Side-chain changes in a minibinder against an AraC-family regulator

The binder covered a mostly helical surface of an AraC-family transcriptional regulator from Streptomyces. Leucines and other nonpolar residues filled the middle of this surface, and polar and charged residues lined its edges. All structures and outcomes described here were computed, and none came from a binding experiment.

Target sequence: MRRIPGRAGFGALIAQFLTRLAADTSSYQPSDGLRLGTILVDLLSALLAHFSEADNRSSTETHRQALKTQIRIFIQQNLQDPQLTPQMIAAAHHISISYLHRLFQDEERTVASSVRQQRLERARRDLTDPAMETTSIRVIATRWGFIRPADFTRAFRSAYGIPPKEYRYQTH

Starting sequence of the 64-residue, three-helix binder: NKNEIEFLKTFIDQEEFFLDIIDEALKNPEVKKNKGFSSALLEAKEIIASSKQKFKEILKEAEQ

Each variant was made from the running best, initially the starting design, and compared with it. Replaced residues always belong to the binder, and the residues they touched belong to the target.

The first variant had isoleucine in place of Asp13, lysine in place of Glu43 and phenylalanine in place of Ile48. Asp13 had grazed Arg125, Glu43 had formed a salt bridge with Arg7, and Ile48 had rested against Leu44. It ranked lower. Phe48 gained contact with the target's Leu18 and Leu40, but Ile13 only brushed Ile73 and Lys43 found no stable partner. Losing the charge pair may have outweighed the added packing.

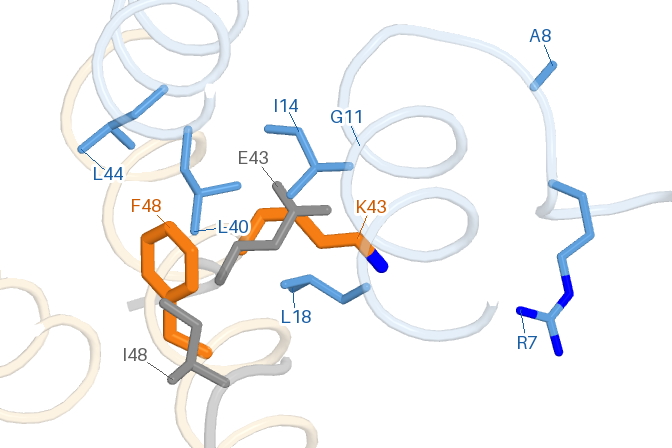
Phenylalanine in place of Ile48 and lysine in place of Glu43 near target Arg7, Leu18, Leu40 and Leu44, with old side chains gray, new ones orange and target residues blue. These views use one predicted model apiece and draw its polar contacts as dashes; the text goes by what most predictions agree on, which may be fewer bonds.

Next came methionine in place of Gly36, arginine in place of Ile47 and phenylalanine in place of Ile58. Gly36 had skimmed Phe51, Ile47 had lain against Arg7, Gly11, Ile14 and Ala15, and Ile58 had met Ala22 and Thr25. The variant ranked far lower and could not be placed reliably on the target. Arg47 may have contributed by bringing positive charge to a largely nonpolar patch beside a target arginine.

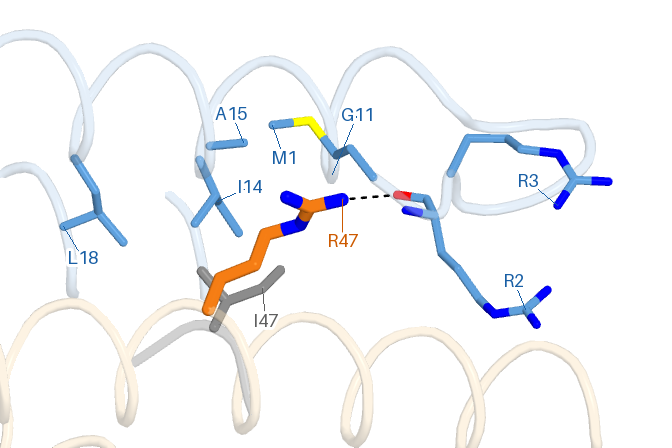
Arginine in place of Ile47, with target Gly11, Ile14 and Ala15.

Aspartate in place of Asn3, isoleucine in place of Leu8 and lysine in place of Ala40 altered residues that had touched Pro30, Thr25 and Phe51, respectively. This combination ranked far lower, and its position on the target was uncertain. Isoleucine branches closer to the backbone than leucine and might have fitted poorly, although any of the changes could have been responsible.

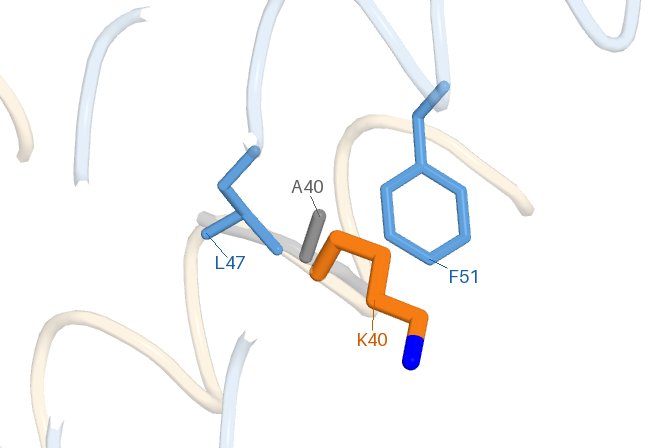
Lysine in place of Ala40 near target Leu47 and Phe51, with the variant laid onto the earlier design's pose.

Another variant carried tryptophan in place of Phe18, aspartate in place of Glu24 and tryptophan in place of Phe37. Phe18 had contacted Leu40, Val41 and Leu44, Glu24 had sat near the like-charged Glu107, and Phe37 had covered Leu48, Thr62 and Ala66. It ranked far lower. Asp24 made no lasting contact, both tryptophans shifted to partly different partners, and binder Ile21 lost target Ile73. The larger rings probably disturbed the fit between helices.

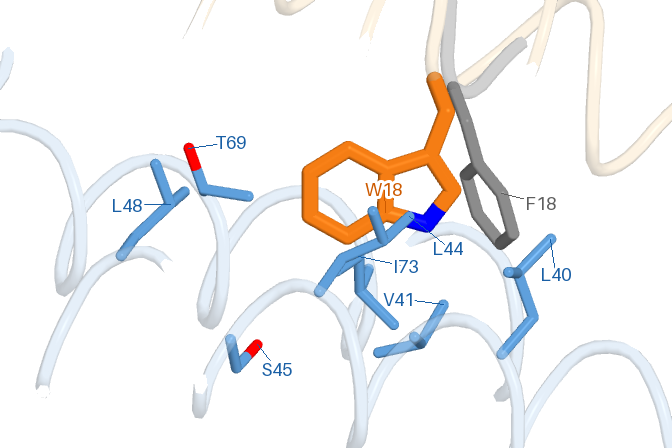
Tryptophan in place of Phe18, with target Leu40, Val41, Leu44, Thr69 and Ile73.

Serine in place of Gln14 was paired with threonine in place of Glu43. Gln14 had lain on Gly37 and hydrogen-bonded to Gln76, while Glu43 had paired with Arg7. The result ranked lower. Ser14 bonded to the target's Gln77 instead, and Thr43 scarcely reached Ile4. The substitute hydrogen bond apparently did not make up for the lost interactions.

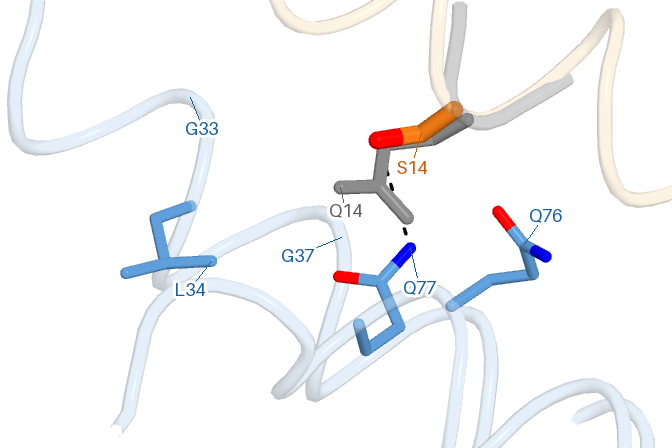
Serine in place of Gln14, with target Gly37, Gln76 and Gln77.

Phenylalanine in place of Glu4 came with methionine in place of Glu15. Glu4 had hydrogen-bonded to Thr25 and leaned on Ser26, whereas Glu15 had only grazed Leu18 and Leu40. The pair ranked far lower, with no dependable placement. Phenylalanine's side chain cannot supply that hydrogen bond, which offers one possible explanation.

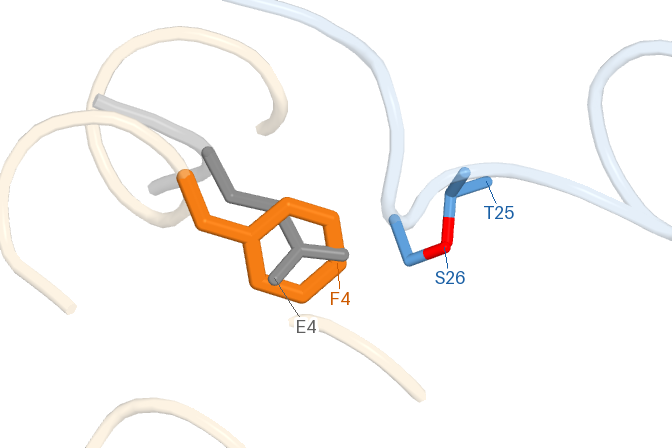
Phenylalanine in place of Glu4, with target Thr25 and Ser26.

The next changes were leucine in place of Glu4, tryptophan in place of Ser51 and asparagine in place of Ile58. Glu4 had bonded to Thr25, Ser51 had sat against Leu18, and Ile58 had touched Ala22 and Thr25. Together they ranked far lower and gave no trustworthy complex. Besides the missing hydrogen bond, a bulky ring at a site that had held serine could have pushed the helices apart.

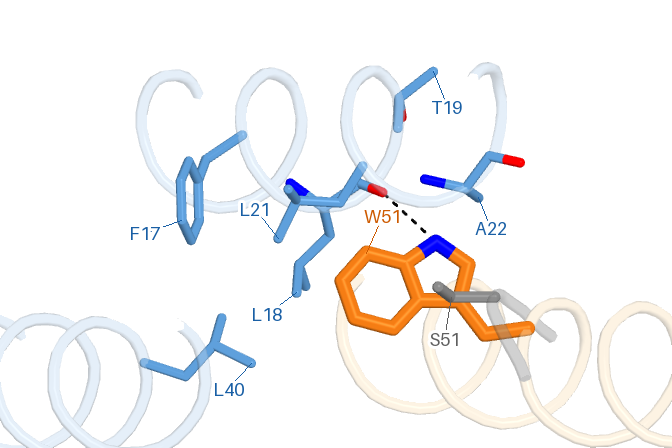
Tryptophan in place of Ser51, with target Leu18, Leu21 and Ala22.

Tyrosine in place of Asn3, asparagine in place of Leu8 and aspartate in place of Glu43 changed the partners of the target's Pro30, Thr25 and Arg7. This variant ranked far lower, and its contacts could not be established. Aspartate keeps glutamate's charge but has less reach, and both it and asparagine favor helices less than the residues they replaced, so several causes were plausible.

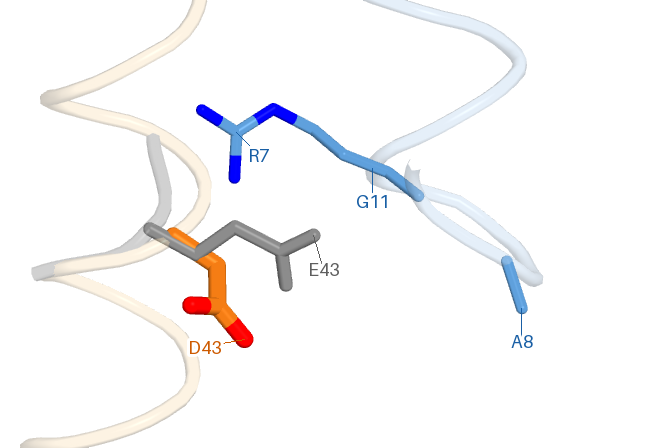
Aspartate in place of Glu43 near target Arg7, Ala8 and Gly11, with the variant laid onto the earlier design's pose.

A further variant had glutamine in place of Glu6, tyrosine in place of Ile21 and asparagine in place of Phe55. Glu6 had touched Pro30, Ile21 had met Arg72 and Ile73, and Phe55 had covered Leu21, Ala22 and Thr25. It ranked about the same and was not kept. Gln6 retained Pro30 and Tyr21 retained Arg72, but Asn55 only brushed Ala22 and Thr25. The contacts did not explain why the lost packing cost so little.

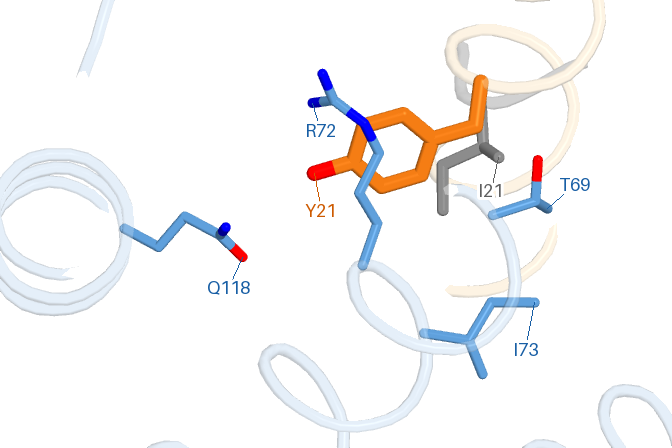
Tyrosine in place of Ile21, with target Thr69, Arg72 and Ile73.

Tyrosine in place of Phe7 was combined with tryptophan in place of Ala40 and lysine in place of Ile48. Phe7 had nestled among Thr25, Tyr28, Asp32, Gly33 and Leu36, while Ala40 had touched Phe51 and Ile48 had touched Leu44. The design ranked far lower, with no clear docking arrangement. An extra hydroxyl in a snug site, or a charge facing the target's leucines, may have been hard to accommodate.

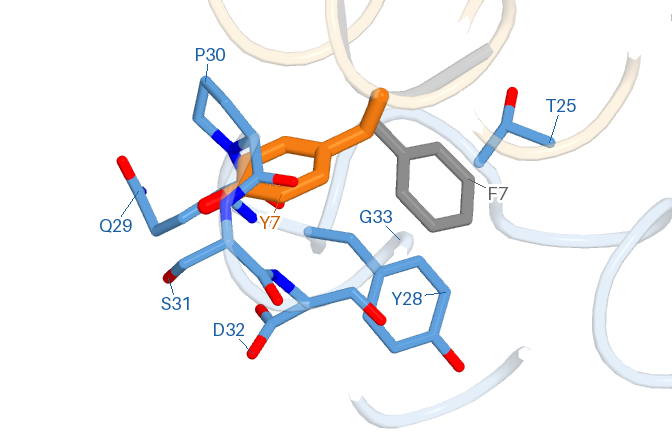
Tyrosine in place of Phe7 near target Thr25, Tyr28, Asp32 and Gly33, with the variant laid onto the earlier design's pose.

Asparagine in place of Glu4 and aspartate in place of Ser51 altered the hydrogen-bond partner of the target's Thr25 and the neighbor of its Leu18. The variant ranked far lower and could not be positioned with confidence. Asparagine may have been too short to keep the bond, and burying aspartate against leucine would be expected to be costly.

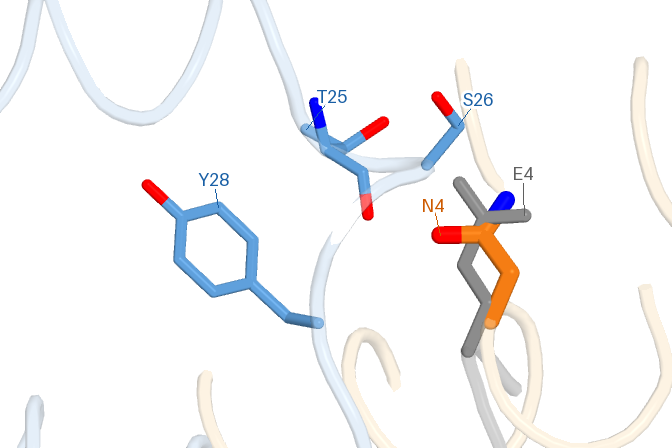
Asparagine in place of Glu4, with target Thr25, Ser26 and Tyr28.

Then came threonine in place of Phe7, isoleucine in place of Phe18 and threonine in place of Glu30. Phe7 had filled the site around Tyr28 and Leu36, Phe18 had covered Leu40, Val41 and Leu44, and Glu30 had touched Glu61. This set ranked far lower, leaving the complex unresolved. Smaller, branched side chains probably could not replace the broad surfaces of the rings.

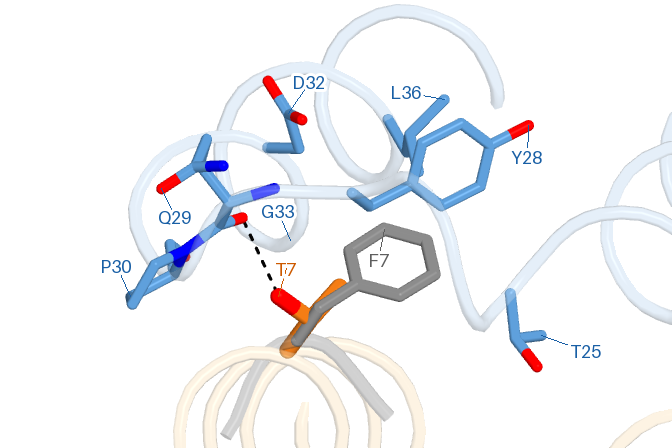
Threonine in place of Phe7, with target Thr25, Tyr28, Gly33 and Leu36.

Leucine in place of Glu6 accompanied tyrosine in place of Ile47. Glu6 had rested on Pro30, and Ile47 on Arg7, Gly11, Ile14 and Ala15. The variant ranked roughly level with the running best, which stayed unchanged. Leu6 still met Pro30, Tyr47 kept only Ala15, and binder Phe18 gained target Gly37. Both positions seemed to tolerate these uncharged replacements, although opposing effects could have canceled.

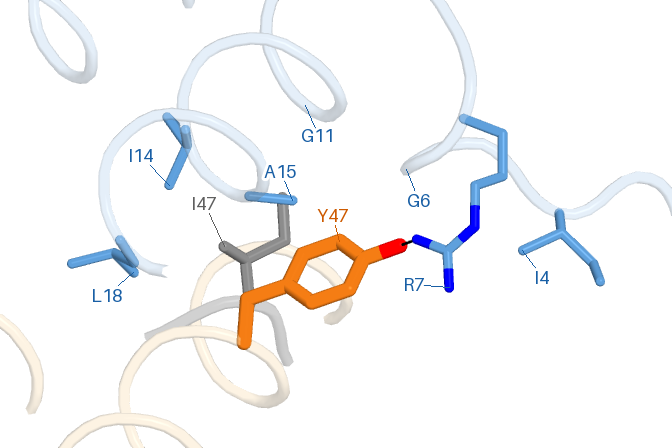
Tyrosine in place of Ile47, with target Arg7, Gly11, Ile14 and Ala15.

Aspartate in place of Glu6 was tried with tryptophan in place of Phe55. Glu6 had touched Pro30, and Phe55 had lain across Leu21, Ala22 and Thr25. The pair ranked far lower, and no reliable arrangement emerged. Since a variant with the smaller Asn55 had held its rank, crowding by tryptophan was a possible cause, as was aspartate's weak preference for helices.

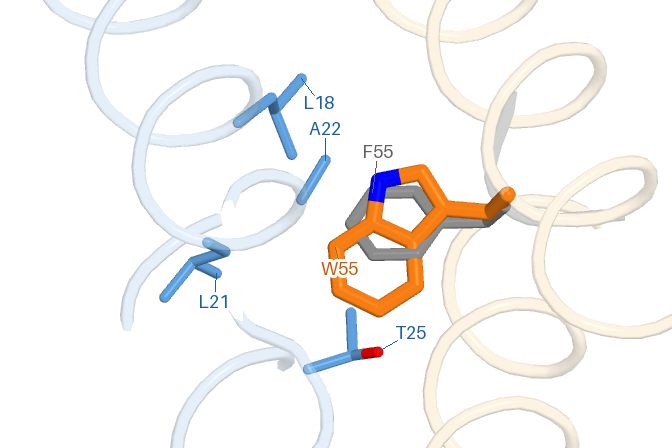
Tryptophan in place of Phe55, with target Leu18, Leu21, Ala22 and Thr25.

Another combination put isoleucine in place of Glu4, leucine in place of Phe17 and valine in place of Phe55. Glu4 had bonded to Thr25, Phe17 had leaned on Gln76, and Phe55 had covered the patch around Ala22. It ranked far lower and lacked a credible placement. This echoed the other replacements of Glu4, though removing the aromatic rings may also have mattered.

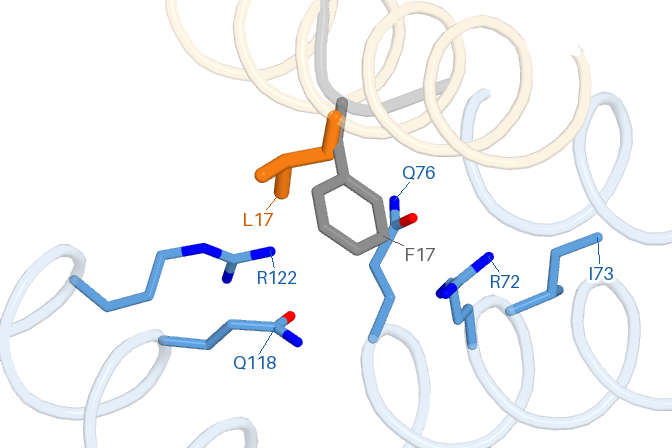
Leucine in place of binder Phe17, with target Arg72, Ile73 and Gln76.

The following variant had asparagine in place of Asp20, leucine in place of Ala25 and glutamate in place of Lys54. Asp20 had lacked a stable partner, Ala25 had grazed Thr69, and Lys54 had grazed Ala22. It ranked higher and became the running best, carrying all three changes forward. Leu25 lay against the target's Gln65 and Thr69, while Asn20 and Glu54 gained no contacts. Other packing shifted, with binder Phe17 gaining target Val41 and binder Ile21 trading target Arg72 for Leu44. Leucine plausibly filled space that alanine had left open, but its effect was not separated from the changes in charge.

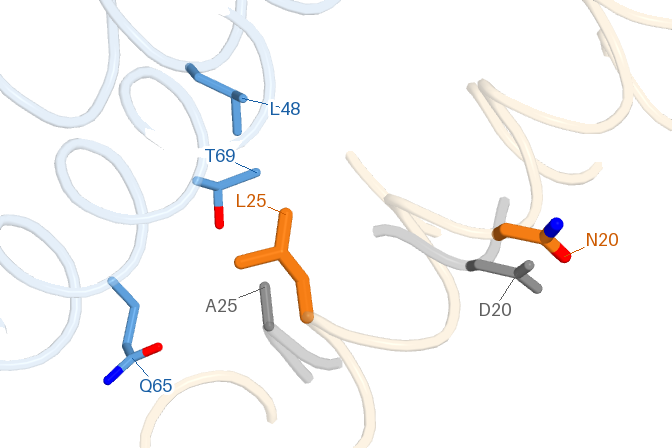
Leucine in place of Ala25 and asparagine in place of Asp20, with target Leu48, Gln65 and Thr69.

Aspartate in place of Phe17 and aspartate in place of Asn28 followed. In the running best, Phe17 had touched Val41 and Gln76, and the loop residue Asn28 had hydrogen-bonded to Glu61 and rested on Gln65. The variant ranked far lower. The binder adopted a different position, with Asp17 unpartnered and Asp28 bonded to the target's Thr25. Removing a ring and setting negative charge beside a target glutamate probably disfavored the original arrangement.

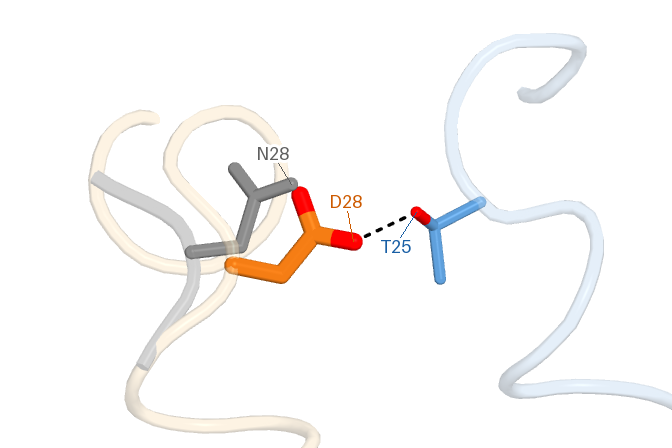
Aspartate in place of Asn28 near target Thr25, with the old binder laid onto the new pose.

The third helix then received tyrosine in place of Glu43, isoleucine in place of Ala44 and methionine in place of Ser51. Glu43 had paired with Arg7, Ala44 had skimmed Ile14, and Ser51 had met Leu18. This design ranked far lower. Tyr43 contacted Arg7 and Ala15, Ile44 contacted Ile14, and Met51 contacted Leu18 and Ala22. However, the salt bridge was gone, and binder Ile47 and Ile48 both lost target Ile14, suggesting that the added bulk displaced existing packing.

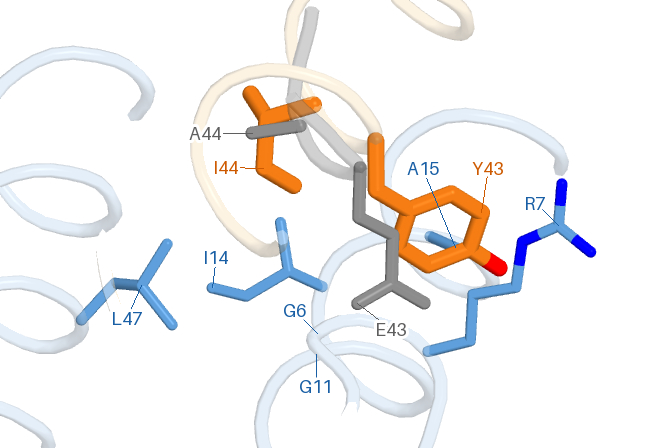
Tyrosine in place of Glu43 and isoleucine in place of Ala44, with target Arg7, Ile14 and Ala15.

Serine in place of Ile21 was paired with glutamate in place of Ala40. Ile21 had contacted Leu44, Thr69 and Ile73, and Ala40 had touched Phe51. The variant ranked far higher and became the running best. Ser21 only brushed Leu44 and Thr69, and Glu40 had no lasting partner. The target's Thr62 gained a backbone hydrogen bond with binder Glu30 and lost its bond to binder Asn34. The binder may have settled differently, but the contacts did not explain so large a gain or reveal which change produced it.

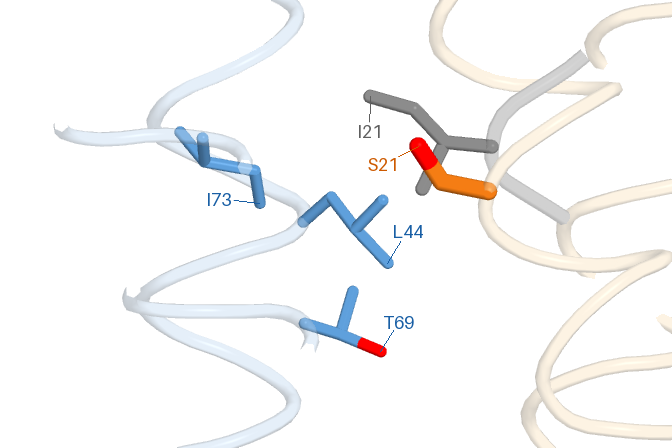
Serine in place of Ile21, with target Leu44, Thr69 and Ile73.

That variant was the best design overall. It carried Asn20, Ser21, Leu25, Glu40 and Glu54, ranked far higher than the starting design, and had a confidently predicted interface.

Its sequence: NKNEIEFLKTFIDQEEFFLNSIDELLKNPEVKKNKGFSSELLEAKEIIASSKQEFKEILKEAEQ

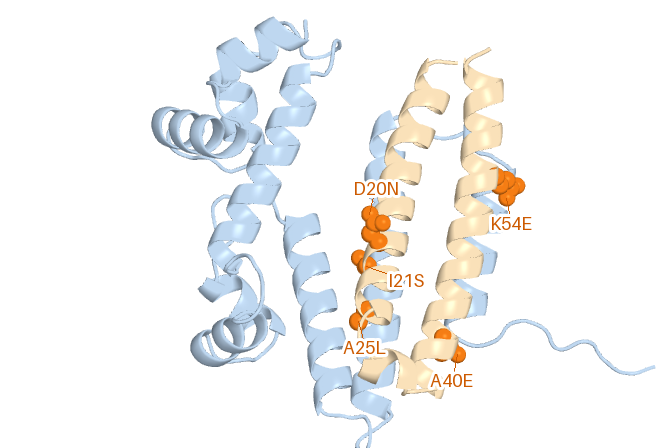
The whole final complex, with the target pale blue, the binder pale orange and the side chains that differ from the start as orange spheres.

Against this target, the predictions favored a nonpolar center with polar contacts around it, although the role of each position remains an inference because changes always came in groups. On the binder's first helix, they favored phenylalanine at positions 7, 11, 17 and 18, with Phe7 beside the target's Tyr28 and Gly33, Phe11 (never varied) and Phe18 on its leucines, and Phe17 on its Val41, Ile73 and Gln76. The binder's Leu25, Phe37, Ile47, Ile48 and Phe55 extended this nonpolar face, and the small Ser51 suited the space over target Leu18. The favored polar contacts joined binder Glu4 to target Thr25, Gln14 to Gln76, Asn28 to Glu61 and Glu43 to Arg7, and the best design also paired binder Asp13 with target Arg125.

The predictions allowed some variation at binder positions 6, 21, 40, 47 and 55, with serine at 21 and glutamate at 40 the best combination seen. They disfavored variants that replaced Glu4, Leu8 or Glu43, altered the rings at 7, 17 or 18, put positive charge at 47 or 48, added bulk or charge at 51, or placed tryptophan in the interface. Extra contact alone was no guarantee of a higher rank.